The target is the KfrA N-terminal DNA-binding domain-containing protein from Variovorax paradoxus.

Target sequence: MDGYCRERASELAKRVCSVPTLRAAQTELAEAMKAHIDFGMARGRSWVAAELTESNERFGEVLHAGCPGLDAACLEPRYRARTASIVASTAALQREEMELQVKRERTRVETQRLAAEIAAMNQSARARPAPQVR

Starting nanobody, numbered sequentially along the chain: QVQLQESGGGLVQAGGSLRLSCAGSGRLEDFDLIAWFRQAPGKEREFVSSILMGGGITVYRDSVKGRFTIARDNAANAVYLQMNSLKPEDTAVYYCAAADFFDFKTYWGQGTQVTVSS

The two are predicted to dock like this:
Amino acid sequence: MDGYCRERASELAKRVCSVPTLRAAQTELAEAMKAHIDFGMARGRSWVAAELTESNERFGEVLHAGCPGLDAACLEPRYRARTASIVASTAALQREEMELQVKRERTRVETQRLAAEIAAMNQSARARPAPQVR
Amino acid sequence: QVQLQESGGGLVQAGGSLRLSCAGSGRLEDFDLIAWFRQAPGKEREFVSSILMGGGITVYRDSVKGRFTIARDNAANAVYLQMNSLKPEDTAVYYCAAADFFDFKTYWGQGTQVTVSS
């Protein structure tokens, strides 16, 4: 964190690092982005990093267009809105993983039930005497 | 202003190997993510592989998984893409990208041509 502020030369970084509430907002956003990538990549969602990178670049463009003077009062709500959006995206991935787990369990249980029914029908068919004559 | 430079591209026969390198004018380990993209003529640029610089977690496009390996060398200030078992479909210009999540910027290299002949 502190090394980041010493090593960034951009006007945005200078403003963020000089205003405590904005620095806190940026830190929260950075943590949200890292958590999103960590979750998606750990679950084999290989495109999460690329998708976040593209949307992040777009956010940066919109941020500079919306706050050309880089005023902290202009930047802070935009940073917080972005953080909320990233947190929501992570929650959506978490929900998808939970739904997939439920679906897999239902499929496994139903497959086991059907297999037991087929085995029972085959056992009954083998036990049934062959018809006479005919 | 960070500048990235790819190297190691060239012409190779199918089944061959190449190692691409990405070097930067600034410290690559200070970025959040380094990634490789590629673009074949007439196609959109597509993700190939990435490495999270903080944790070293690597990700690969499904079509290159098991054939390509991304690795970093912080002492050399470089990230590599080892490409094995190359196929003609891997023919493209390969780009290195470094993402800065703090400034919301992605820096791109000029690209290096990889051509895989059948």

Every structure and binding effect described here is a computed prediction rather than a laboratory measurement.

Problem: Is the D100P variant worth pursuing for binding?

Solution: No, it is predicted to bind worse. In the parent, CDR3 residue D100 forms a salt bridge with target R8. Proline removes the charge and constrains the backbone, either of which could explain why the variant has no reliable pose.

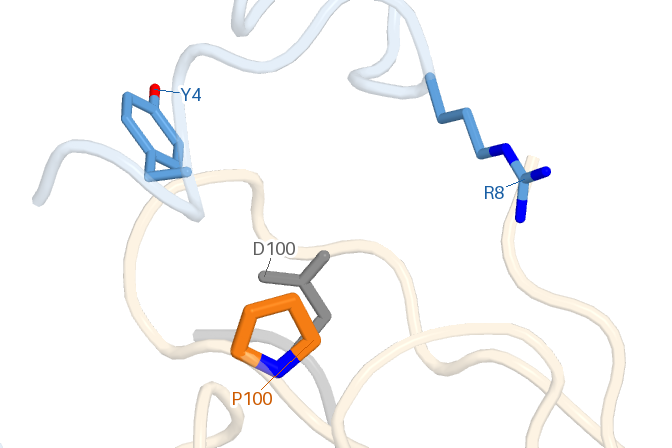
D100P beside target Y4 and R8, with the old side chain gray, the new one orange and target residues blue. Throughout, dashed lines are the polar contacts of just the one model drawn; only those that persist from model to model count as bonds in the text.

Problem: Evaluate how F104N affects this binder compared with the parent.

Solution: It is predicted to underperform by a wide margin. CDR3 residue F104 rests in a largely hydrophobic patch that includes target L12, L29, F59, L63 and Y79. Small, polar asparagine presumably cannot replace that packing on its own, and the complex becomes uncertain.

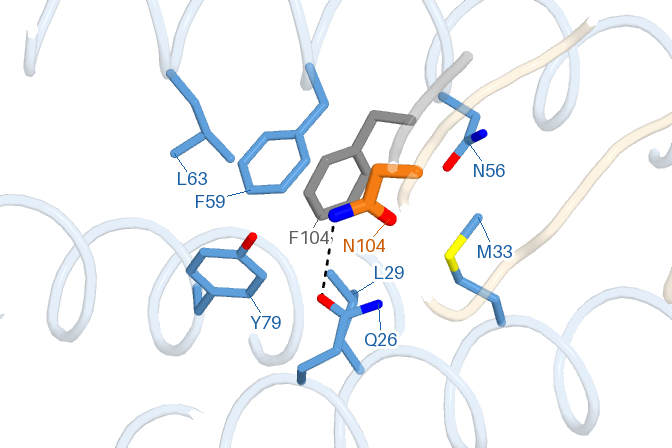
F104N with target L29, F59, L63 and Y79.

Problem: Predict the consequence of L52R together with F104N for target engagement.

Solution: Engagement is predicted to be far stronger, and this variant becomes the parent. In CDR2, R52 keeps leucine's packing against target I37 and M41 and adds a salt bridge to D38. Binder N104 contacts target F59 and hydrogen-bonds to Y79. Since F104N alone fares badly, L52R makes the difference in this background, plausibly by pairing a greasy stem with a charged tip.

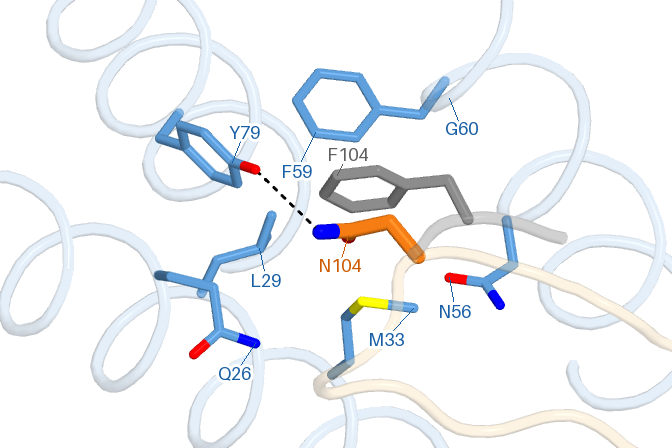
F104N with target N56, F59 and Y79.

Problem: How would T58L change the binder's engagement with the target?

Solution: It weakens predicted engagement. T58 in CDR2 only grazes target M41, and leucine makes no lasting contact. So small a change in contacts does not explain the loss.

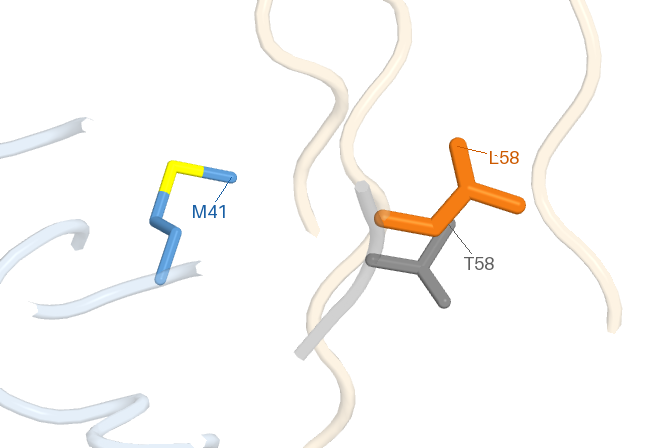
T58L with target M41.

Problem: Does L33V disrupt the binder's association with the target?

Solution: Yes, the predicted disruption is severe. L33 in CDR1 lies against target I37, M41 and A49, whereas valine merely brushes I37 and T53. The shorter side chain probably cannot reach across this hydrophobic surface.

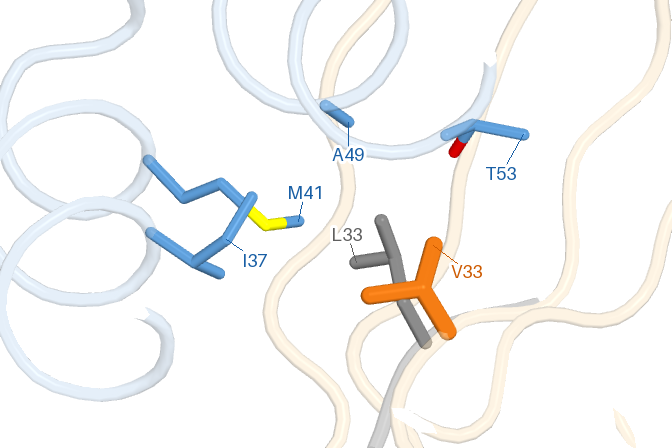
L33V with target I37, M41, A49 and T53.

Problem: Is the variant with D103E, N104F and K105P a weaker or stronger partner for the target?

Solution: Much weaker, the prediction suggests. In the parent's CDR3, D103 skims target R8 and Q26, N104 contacts F59 and Y79, and the K105 backbone hydrogen-bonds to N56. The variant lacks a dependable pose. Proline could distort the loop, but no single mutation can be blamed.

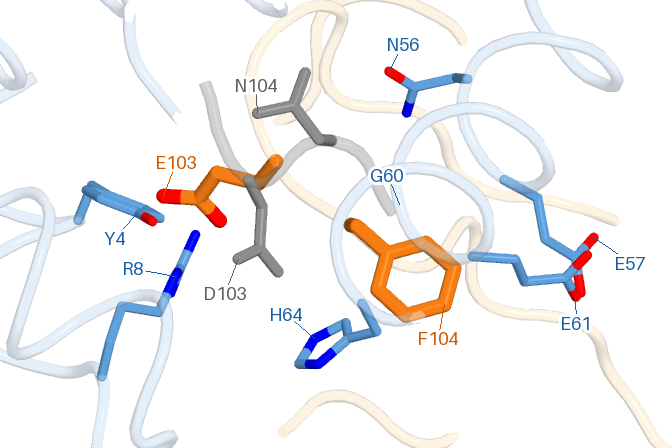
N104F and D103E laid onto the parent's pose, with target Y4, R8, N56 and G60.

Problem: Is the variant with F101Y and F102S worth pursuing for binding?

Solution: No, its predicted binding is far worse. In CDR3, F101 packs against target M33 and I37, while F102 meets Y4 and Q26. The mutations add a hydroxyl to one ring and remove the other ring, and no convincing pose remains. Either could spoil the nonpolar packing.

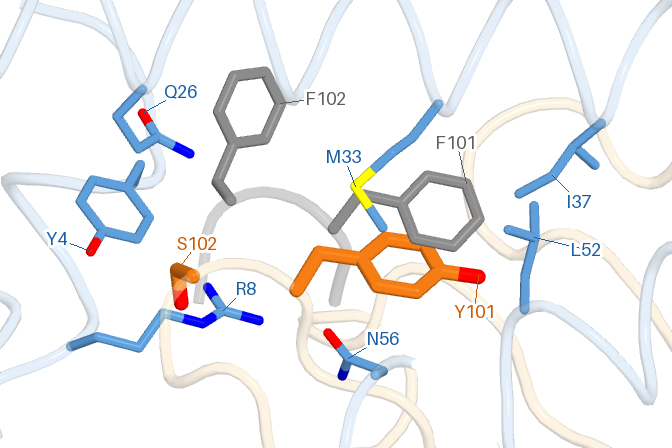
F101Y and F102S with target Y4, Q26, M33 and I37.

Problem: Evaluate how I57L affects this binder compared with the parent.

Solution: It is predicted to outperform the parent and takes its place. Both side chains at this CDR2 position touch target M41 and A42, and elsewhere binder D30 moves near the like-charged target E7. Leucine's shape may fit better, but the contacts do not account for the gain.

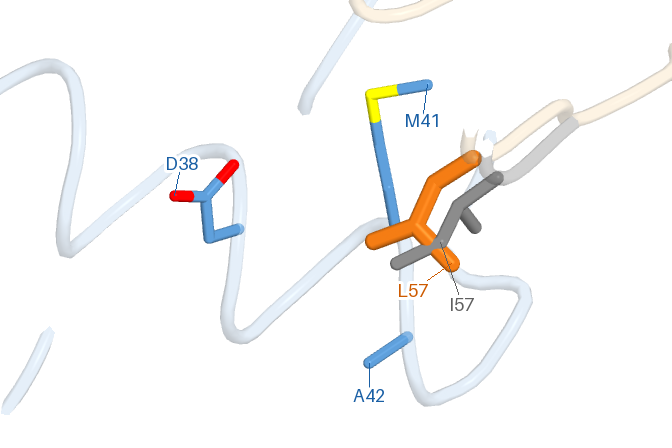
I57L with target D38, M41 and A42.

Problem: Predict the consequence of D100E for target engagement.

Solution: Weaker engagement is expected. Glutamate keeps the salt bridge to target R8, but the backbone hydrogen bonds from binder positions 100 and 105 to target N56 disappear. Binder D103 trades its bond with target S10 for bonds to R8 and N56. The extra length seems to rearrange CDR3, so matching the charge is not enough.

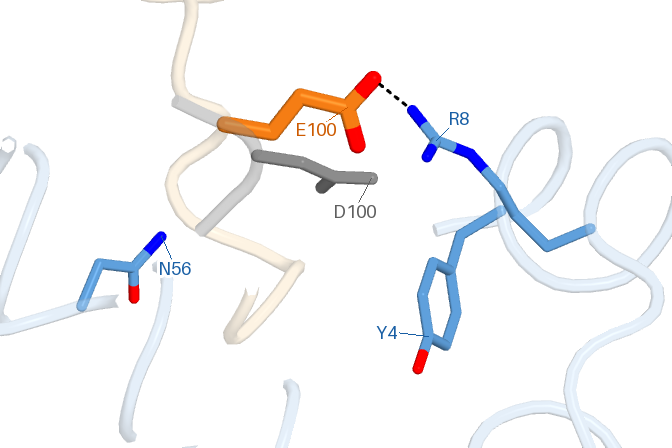
D100E with target Y4, R8 and N56.

Problem: How would F101V change the binder's engagement with the target?

Solution: It greatly weakens modelled engagement. Binder F101 packs against target M33, K34 and I37, and its backbone hydrogen-bonds to Q26. Valine touches A30, M33 and K34 but loses I37 and the hydrogen bond. It is probably too small for the space the ring fills.

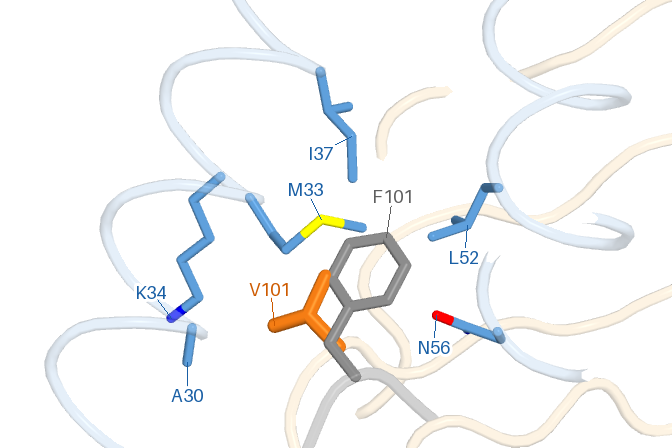
F101V with target A30, M33, K34 and I37.

Problem: Do D30R, A97L and T106D together disrupt association with the target?

Solution: Yes, predicted association suffers badly, with no trustworthy pose. In the parent, CDR1 residue D30 sits near target E7, while in CDR3 A97 grazes target T53 and T106 hydrogen-bonds to that residue's backbone. Arginine might relieve the repulsion, but leucine could crowd the interface and aspartate could repel target E57. Their effects cannot be separated.

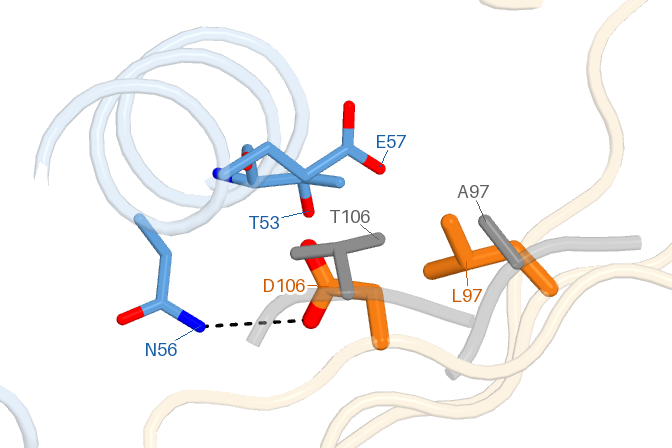
T106D and A97L with target T53, N56 and E57.

Problem: Is the variant with E29S, I34V and D103E a weaker or stronger partner for the target?

Solution: Stronger, according to the prediction, and all three mutations carry forward. CDR1 positions 29 and 34 make no persistent target contact before or after. Binder D103 packs against target Y4 and hydrogen-bonds to S10, while the longer E103 both packs against and hydrogen-bonds to Y4. Binder D30 also leaves the vicinity of target E7. Either change may help, but no mutation earns the credit alone.

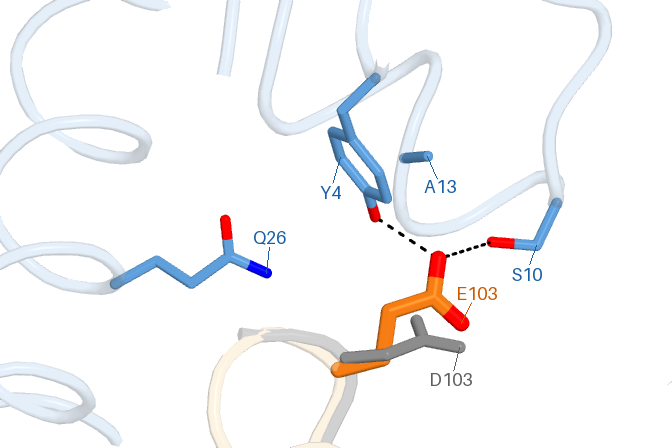
D103E with target Y4, S10, A13 and Q26.

Problem: Is the N104G variant worth pursuing for binding?

Solution: No, it is expected to bind far worse. Binder N104 now hydrogen-bonds to target N56 and packs against F59, whereas glycine offers only a backbone bond to G60. Binder F101 and E103 also lose contacts, suggesting that the added flexibility unsettles CDR3.

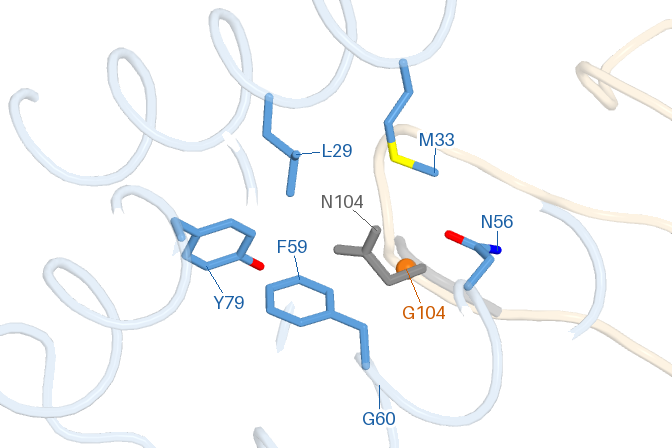
N104G with target N56, F59 and G60.

Problem: Evaluate how F101I affects this binder compared with the parent.

Solution: It falls far short in the prediction. Binder F101 spans target A30, M33, K34, I37 and L52, while isoleucine keeps only A30 and M33. Binder E103 also loses its hold on target Y4. As with valine, a branched hydrophobic side chain appears unable to replace the broad ring.

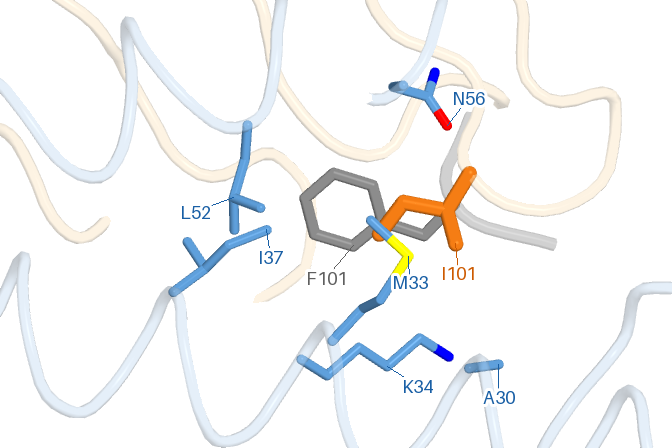
F101I with target A30, M33, K34, I37 and L52.

Problem: Predict the consequence of L33F with S50N for target engagement.

Solution: Much weaker engagement is predicted. Binder F33 keeps target I37 but exchanges M41 for T53. In CDR2, N50 packs against target M41 and A49, which serine hardly reaches. Binder F37, V59 and F101 each lose a contact, so the combined bulk may shift the binder out of place.

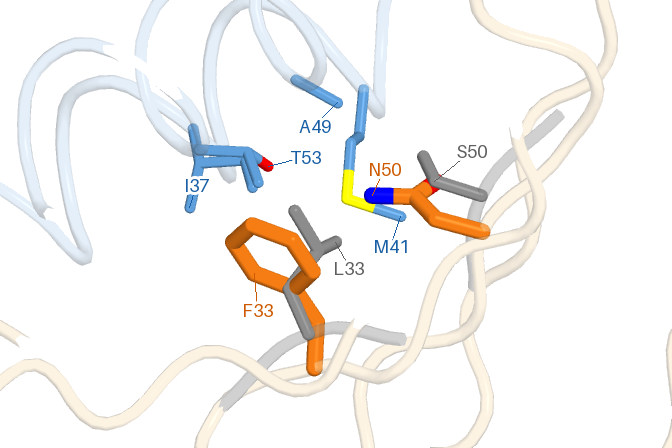
L33F and S50N with target I37, M41, A49 and T53.

Problem: How would L33Q, V59Q and F101Y change the binder's engagement with the target?

Solution: They sharply weaken predicted engagement, leaving no credible pose. In the parent, L33 covers target I37 and M41, CDR2 residue V59 meets M41, G44 and S46, and F101 lies against the helix bearing M33. All three mutations put polar groups at packing sites, a likely cost whose shares are unknown.

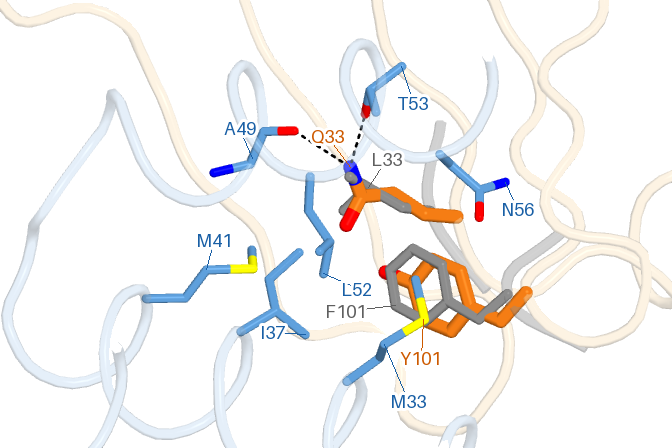
F101Y and L33Q with target M33, I37, M41 and L52.

The best design carries E29S, I34V, L52R, I57L, D103E and F104N, and is predicted to bind far better than the start, with a confidently modelled interface.

Final sequence: QVQLQESGGGLVQAGGSLRLSCAGSGRLSDFDLVAWFRQAPGKEREFVSSIRMGGGLTVYRDSVKGRFTIARDNAANAVYLQMNSLKPEDTAVYYCAAADFFENKTYWGQGTQVTVSS

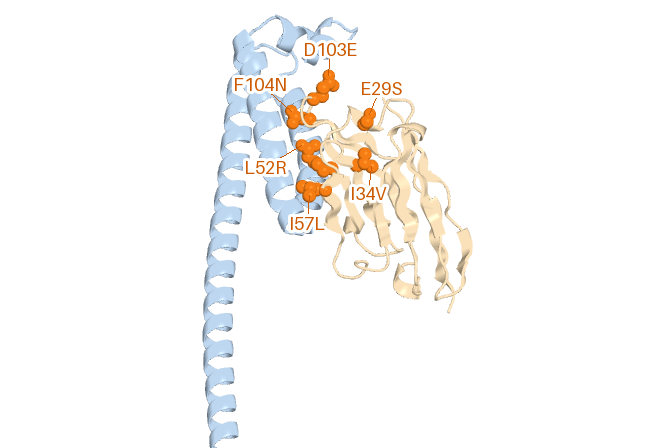
The final complex, with the target pale blue, the binder pale orange and side chains that differ from the start as orange spheres.

The predictions favor a binder that covers target M33, I37 and M41 with closely fitted hydrophobic side chains: phenylalanine at 101, leucine at 33 and 57, and valine at 59. Arginine at binder position 52 adds a salt bridge to target D38 beside this patch. The framework contributes too, with F37 and F47 against the target helix running from S46 to E54, and binder R45 paired with target E54.

In CDR3, the favored arrangement has D100, N104, K105 and T106 hydrogen-bonding to target N56, F102 against target T27 and A30, and E103 against target Y4. Asparagine at 104 is favored only in the company of R52. The predictions argue against smaller side chains at binder positions 33 and 101, glycine at 104, proline or glutamate at 100, leucine at 58, and combinations that add bulk or polarity to the hydrophobic contacts.